The starting design is a 91-residue minibinder that lays its helices 2 and 4 against a helical surface of the target, the terminase small subunit from unclassified Caudoviricetes.

Starting design: SKEKIIKKLDKQVKKIEKEVGKDPEKLIKELIKLYKLIRKAGDLSKRTKEDLIETLEEIKEKIEKAIKKEPTPDKERALELVEIIIEGLKK

Target: MTNGGGRAYRSVPSDVLPRMELLIRQRYEQIDLYEEQALAAARADAAYDAAKETIKMRKRLLDGVKTNAEAETWAKVDPEVVDLDTQRGVTAGLAKATLLRIDNLDTEIRMLHSLLVKERDTDRLSAQHGPA

Predicted structure:
Amino acid sequence: MTNGGGRAYRSVPSDVLPRMELLIRQRYEQIDLYEEQALAAARADAAYDAAKETIKMRKRLLDGVKTNAEAETWAKVDPEVVDLDTQRGVTAGLAKATLLRIDNLDTEIRMLHSLLVKERDTDRLSAQHGPA
Amino acid sequence: SKEKIIKKLDKQVKKIEKEVGKDPEKLIKELIKLYKLIRKAGDLSKRTKEDLIETLEEIKEKIEKAIKKEPTPDKERALELVEIIIEGLKK
Repeated sequence: MTNGGGRAYRSVPSDVLPRMELLIRQRYEQIDLYEEQALAAARADAAYDAAKETIKMRKRLLDGVKTNAEAETWAKVDPEVVDLDTQRGVTAGLAKATLLRIDNLDTEIRMLHSLLVKERDTDRLSAQHGPA
Repeated sequence: SKEKIIKKLDKQVKKIEKEVGKDPEKLIKELIKLYKLIRKAGDLSKRTKEDLIETLEEIKEKIEKAIKKEPTPDKERALELVEIIIEGLKK
């Protein structure tokens, strides 16, 4: 520790453990948020699919449209389908952003943990060989 | 074969009857599956169409009652789908 002018090395910066604990708590919070957002995205996707299939069904059964491709073209310009497609994209984007934040938290937590492990391994090797 | 498809239609209608009043999102999916089976079957006999319409009218009434109790977008969608299928079978 004091191997050079009062400072040989630092085993762990003073804020590493509190920062890691904070990030772990934030990760749990983001996981809970992600679960809500993923459910909302799944529901928005289902609502979009249902609206699109409803228009396709109407076109095929009632309006004389002969192909699924033509029926889908009609569905894609329907105002309700367009709105639900936007909501589907927004909810999916929110869930993806939260998932990326969780990934970033994981990366930082692993880096902080590596600092703790590295300093412990350095201390263990020094104790084995003693002060030389 | 046509007989195999008609058996699948009967099973699908029974599944829809079980889902009425439960999960409207699942009911929507099962109604879309029914539509796809009807398209695959092609020309159905008059008797088969009449039997399907009669059952679907009963299902429609149950959905209408569920909407009066608690309207939701999924229940309204299910009602719309049943109406489209009934109208298509009448053509």

Binder Tyr35, Leu81, Ile84 and Ile85 gather around target Met57. Salt bridges join binder Arg77 to target Glu80, and binder Glu80 to target Arg58. All structures and outcomes here are computed predictions, plausible but untested by experiment.

Each round alters the working design, the best so far. Residues belong to the binder unless marked as the target's.

## Round 1

Problem: Glu25 rests on target Ala46, and Ile85 on target Met57. What does p.Glu25Gln + p.Ile85Asn do?

Solution: Predicted binding is reduced. Gln25 only grazes the target, Asn85 loses steady contact, and Ile84 and Lys91 lose interactions with target Leu62. Polar asparagine may loosen the hydrophobic cluster.

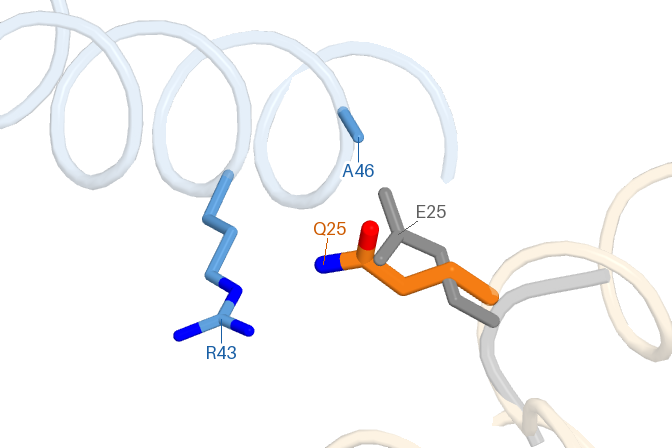
Replacement p.Glu25Gln (old side chain gray, new orange) beside target Arg43 and Ala46 (blue). These views use one predicted model apiece and draw its polar contacts as dashes; some don't hold up in repeat predictions, and the text doesn't count them.

## Round 2

Problem: Glu25 meets target Ala46, Arg77 and Glu80 form the salt bridges, and Leu81 touches target Thr54 and Met57. How does p.Glu25Asp + p.Arg77His + p.Glu80Ala + p.Leu81Val fare?

Solution: It ranks far lower. No reliable binding arrangement emerges, perhaps because both bridging side chains are gone.

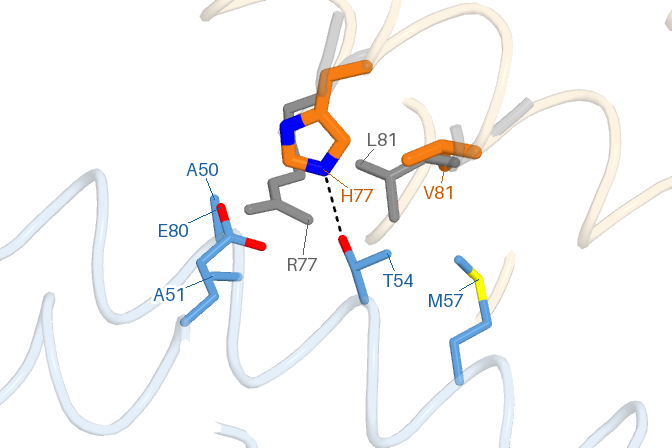
Replacements p.Arg77His + p.Leu81Val near target Thr54, Met57 and Glu80.

## Round 3

Problem: Glu19 has no steady contact, while Arg77 lies against target Ala51 and Thr54 and bridges to target Glu80. What follows from p.Glu19Lys + p.Arg77Phe?

Solution: The calculation strongly disfavors it. The binder's placement becomes uncertain; phenylalanine's inability to form the bridge may contribute.

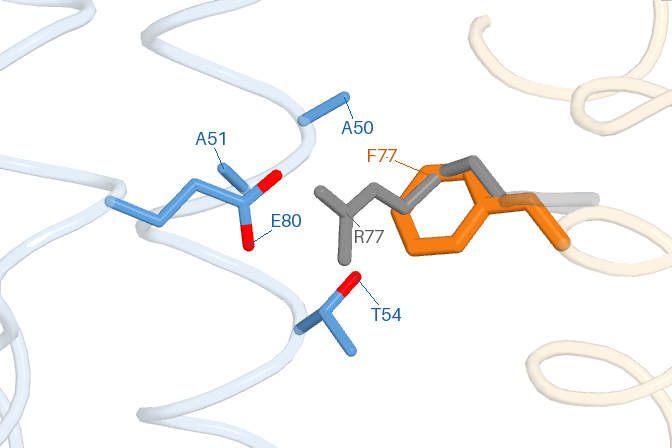
Replacement p.Arg77Phe near target Ala51, Thr54 and Glu80.

## Round 4

Problem: Glu80 pairs with target Arg58, and Glu87 touches target Leu62. How does p.Glu80Arg + p.Glu87Asp compare?

Solution: It ranks lower. Asp87 keeps its contact, while Arg80 switches to target Glu80, a pairing that apparently does not compensate for the original.

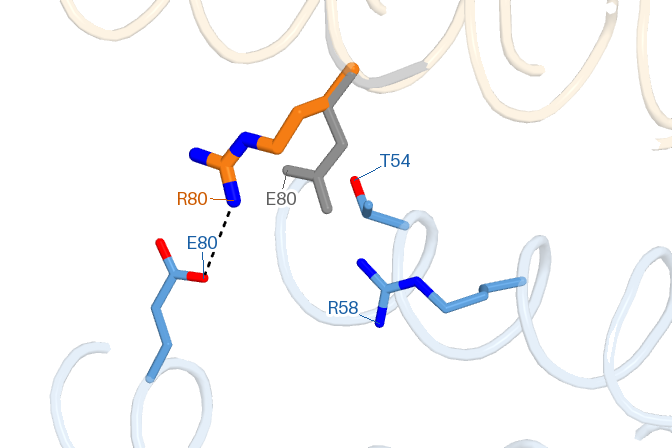
Replacement p.Glu80Arg near target Arg58 and Glu80.

## Round 5

Problem: Arg39 sits near target Arg60, and Asp74 has no steady contact. What does p.Arg39Leu + p.Asp74Phe do?

Solution: It is predicted to boost binding and becomes the working design. Leu39 nestles against target Arg60 and Leu61, and Phe74 covers target Ala46 and Ala47. Relieved charge repulsion and added nonpolar packing could both contribute.

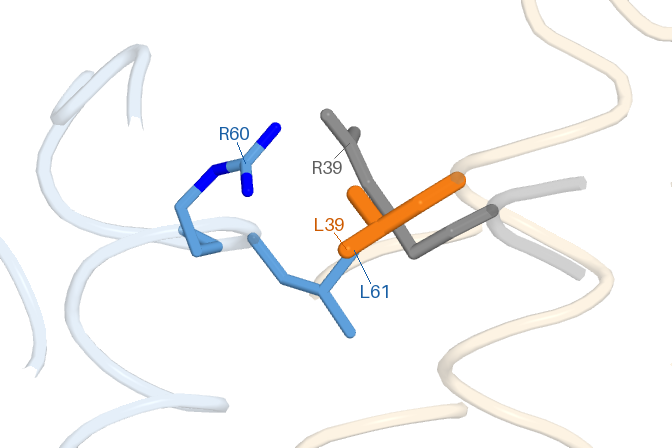
Replacement p.Arg39Leu near target Arg60 and Leu61.

## Round 6

Problem: Ile38 grazes target Leu61, Leu39 meets target Arg60 and Leu61, Phe74 covers target Ala46 and Ala47, and Arg77 bridges to target Glu80. What about p.Ile38Leu + p.Leu39Tyr + p.Phe74Trp + p.Arg77Lys?

Solution: Predicted binding is greatly reduced. Tyr39 gains hydrogen bonds, but Lys77 loses the bridge and most packing, suggesting that positive charge alone is insufficient there.

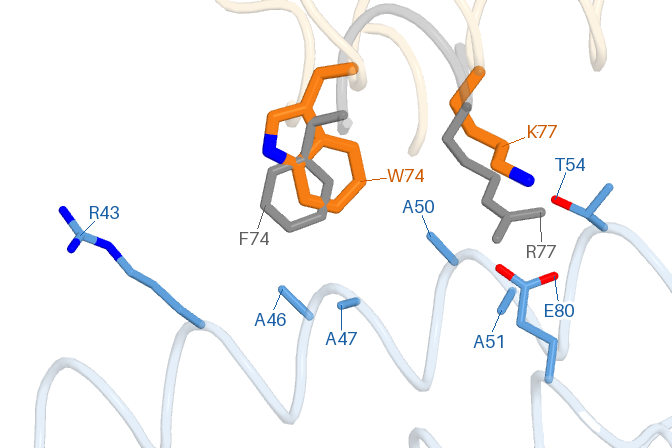
Replacements p.Phe74Trp + p.Arg77Lys near target Ala46, Ala50 and Glu80.

## Round 7

Problem: Tyr35 and Ile84 flank target Met57, Ile38 grazes target Leu61, and Phe74 covers target Ala46 and Ala47. How does p.Tyr35Asp + p.Ile38Leu + p.Phe74Trp + p.Ile84Leu fare?

Solution: The set is predicted to be deleterious. Asp35 bridges to target Arg60 but leaves target Leu61, and Ile85 and Glu87 lose their packing, which may outweigh the new charge pair.

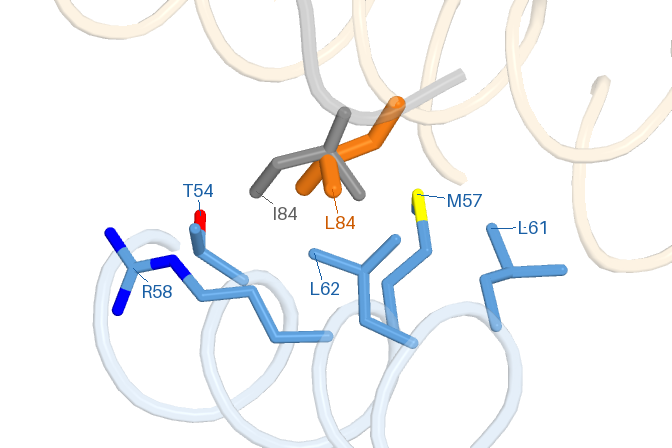
Replacement p.Ile84Leu near target Met57, Arg58 and Leu62.

## Round 8

Problem: Phe74 and Arg77 together cover target Ala46, Ala47, Ala50, Ala51 and Thr54. What follows from p.Phe74Asp + p.Arg77Asn?

Solution: The design ranks far lower. Neither new residue holds a steady contact; these short polar groups probably cannot cover the alanines or reach target Glu80.

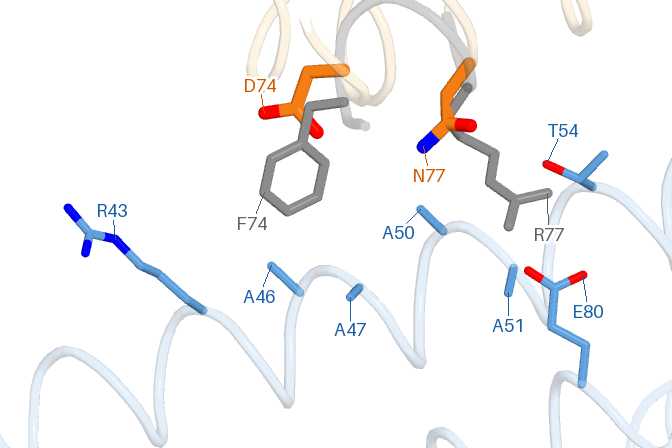
Replacements p.Phe74Asp + p.Arg77Asn near target Ala46, Ala50 and Glu80.

## Round 9

Problem: Tyr35 touches target Met57, Arg60 and Leu61; Phe74, Glu80 and Glu87 meet target Ala46, Arg58 and Leu62, respectively. What does p.Tyr35Phe + p.Phe74Thr + p.Glu80Phe + p.Glu87Arg do?

Solution: It is predicted to diminish binding sharply. Phe35 and Arg87 preserve their contacts, so the likelier causes are Thr74 disengaging and Phe80 giving up the salt bridge.

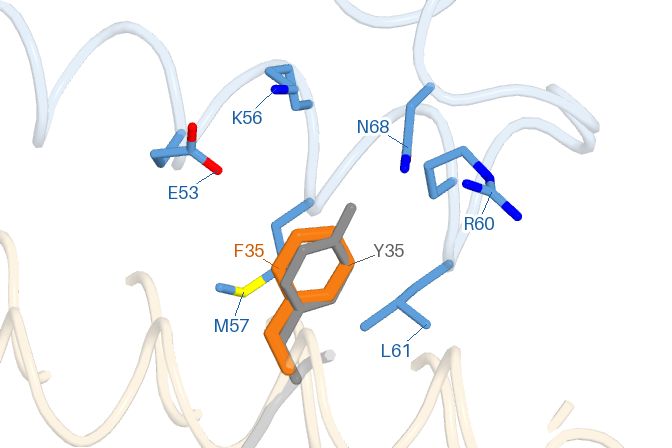
Replacement p.Tyr35Phe near target Met57, Arg60 and Leu61.

## Round 10

Problem: Ile84 sits among target Met57, Arg58 and Leu62, and Lys91 hydrogen-bonds to that leucine's backbone. How does p.Ile84Tyr + p.Lys91Tyr compare?

Solution: It is strongly disfavored by the calculation. Tyr84 adds contact with target Thr54, but the backbone hydrogen bond and the bridge to target Arg58 disappear. The larger ring at 84 may crowd that bridge.

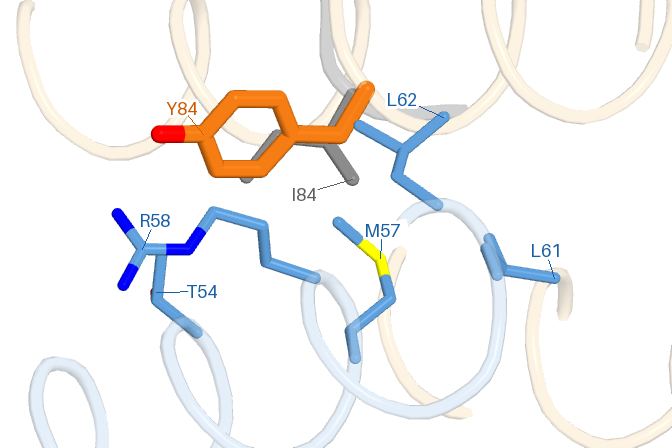
Replacement p.Ile84Tyr near target Thr54, Met57 and Arg58.

## Round 11

Problem: Ile84 and Ile85 both lean on target Met57. What about p.Ile84Leu + p.Ile85Trp?

Solution: Predicted binding is greatly reduced, and the model cannot place the binder reliably. Leu84 keeps its contacts in round 7, making bulky tryptophan the likelier, though unproven, cause.

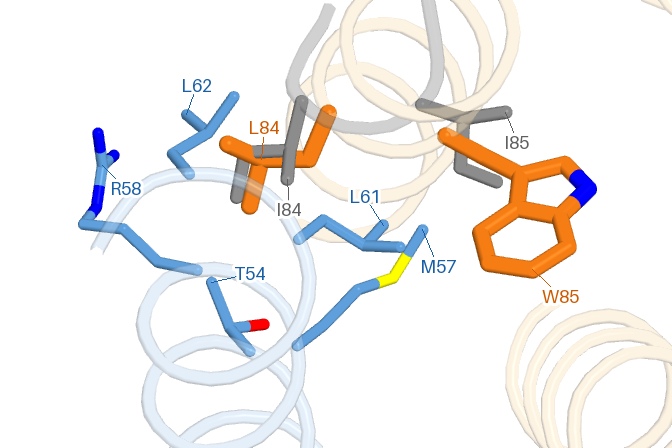
Replacements p.Ile84Leu + p.Ile85Trp near target Met57 and Leu62.

## Round 12

Problem: Leu31 grazes target Met57, Tyr35 presses against it, and Phe74 and Arg77 cover the target's alanines. How does p.Leu31Phe + p.Tyr35Leu + p.Phe74Met + p.Arg77Leu fare?

Solution: It ranks far lower. With no dependable complex, contacts cannot explain why, although Leu77 cannot form a salt bridge.

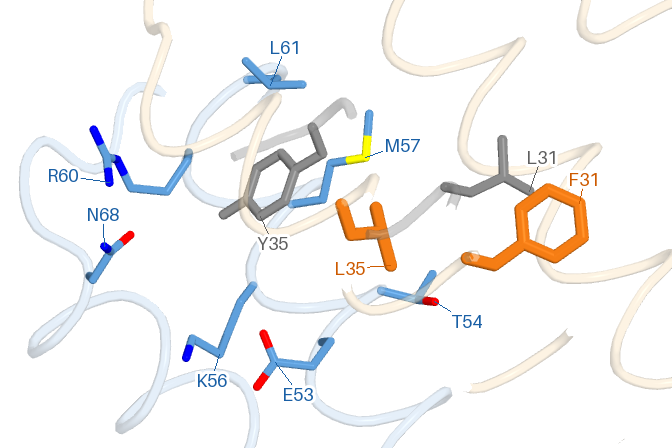
Replacements p.Leu31Phe + p.Tyr35Leu near target Met57 and Leu61.

## Round 13

Problem: Tyr35 spans target Met57, Arg60 and Leu61, while Lys36 brushes target Glu53. What does p.Tyr35Met + p.Lys36His do?

Solution: The pair is predicted to be deleterious. Both new residues settle against target Met57 alone, suggesting that the broader reach of a ring at 35 matters.

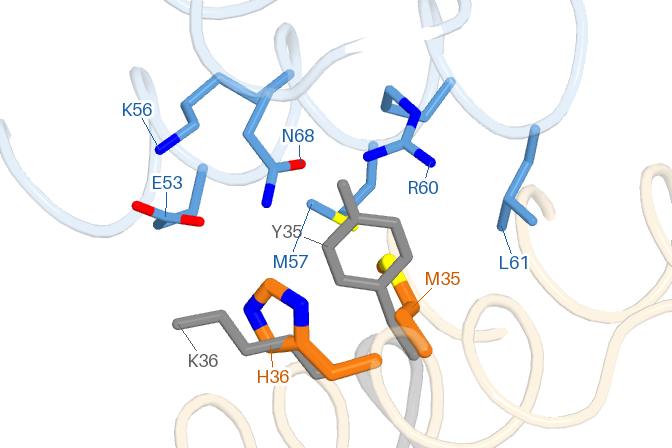
Replacements p.Tyr35Met + p.Lys36His near target Glu53, Met57 and Leu61.

## Round 14

Problem: Ile32 rests on target Glu53, and Glu80 engages target Thr54 and Arg58. What follows from p.Ile32Phe + p.Glu80Ser?

Solution: The calculation disfavors it. Phe32 adds target Ala50 and Met57, but Ile28 loses its contact with that alanine and Ser80 forms no bridge. These losses probably outweigh the gain.

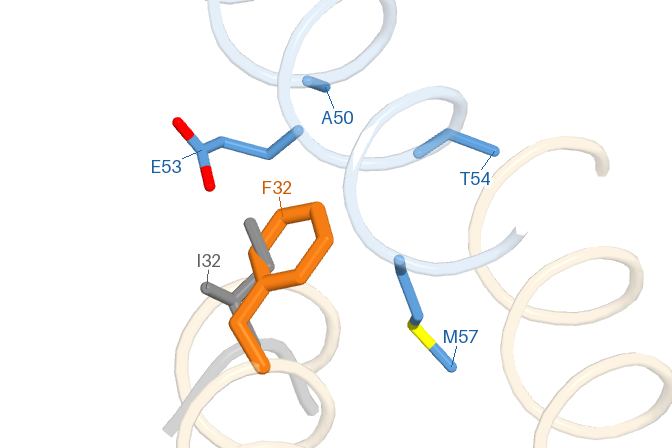
Replacement p.Ile32Phe near target Ala50, Glu53 and Met57.

## Round 15

Problem: Glu25 now only grazes target Arg43 and Ala46, Leu31 brushes target Met57, loop residue Glu70 has no steady contact, and Leu81 touches target Thr54 and Met57. What about p.Glu25Ile + p.Leu31Met + p.Glu70Gly + p.Leu81Ile?

Solution: It ranks higher and becomes the working design. Ile25 settles on target Ala46, Ile81 retains only target Met57, and Met31 and Gly70 make no steady contact. Nonpolar packing at 25 is a plausible reason, but no replacement is tested alone.

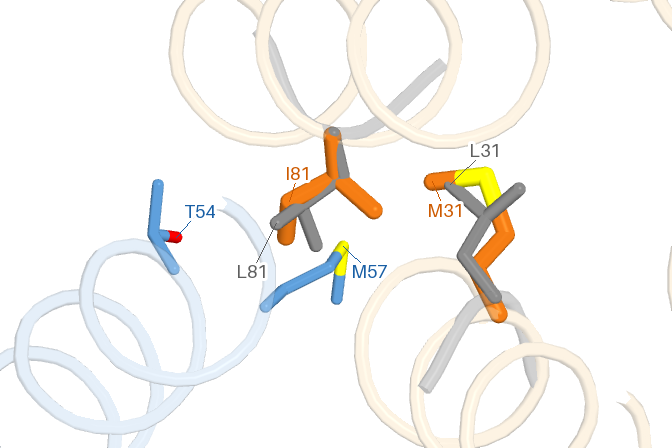
Replacements p.Leu31Met + p.Leu81Ile near target Thr54 and Met57.

## Round 16

Problem: Leu39 meets target Arg60 and Leu61, Arg77 bridges to target Glu80, and Ile81 and Ile85 touch target Met57. How does p.Leu39Trp + p.Arg77Met + p.Ile81Gln + p.Ile85Leu compare?

Solution: Predicted binding is reduced. Gln81 hydrogen-bonds to target Thr54, but Trp39 trades target Leu61 for target Lys66, and Met77 keeps its packing without the bridge. The missing charge pair may again matter.

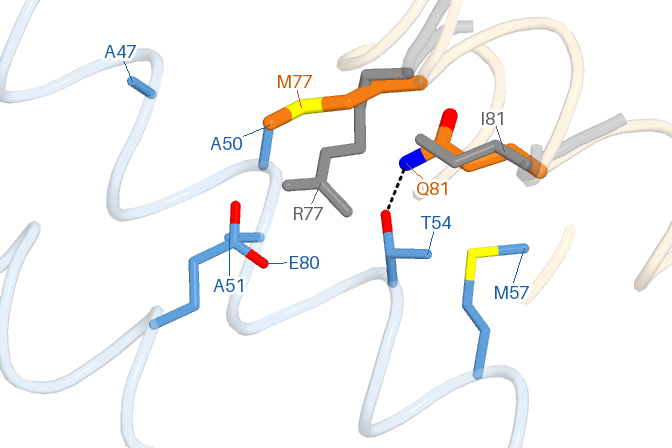
Replacements p.Arg77Met + p.Ile81Gln near target Thr54, Met57 and Glu80.

## The final design

The best design comes from round 15 and ranks far higher than the start. It carries p.Glu25Ile + p.Leu31Met + p.Arg39Leu + p.Glu70Gly + p.Asp74Phe + p.Leu81Ile.

Final sequence: SKEKIIKKLDKQVKKIEKEVGKDPIKLIKEMIKLYKLILKAGDLSKRTKEDLIETLEEIKEKIEKAIKKGPTPFKERALEIVEIIIEGLKK

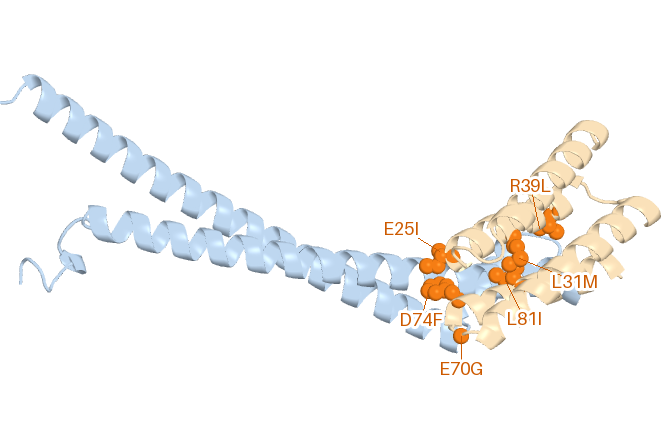
The final complex, with the target pale blue, the binder pale orange and changed side chains as orange spheres.

## What this target wants

Because replacements always come in groups, preferences at single positions are inferences. The predictions favor nonpolar cover along the target's helical face: Ile25, Ile28 and Phe74 over its alanines, Ile32 against target Glu53, an aromatic ring at 35 across target Met57 and Leu61, and leucine at 39 beside target Arg60. Medium-sized aliphatic side chains at 81, 84 and 85 suit target Met57.

They also favor keeping three polar links: Arg77 to target Glu80, binder Glu80 to target Arg58, and Lys91 to the backbone of target Leu62. They argue against removing either salt bridge, placing positive charge at 39, using short polar residues at 74 or 85, and putting large rings at 84 or 85.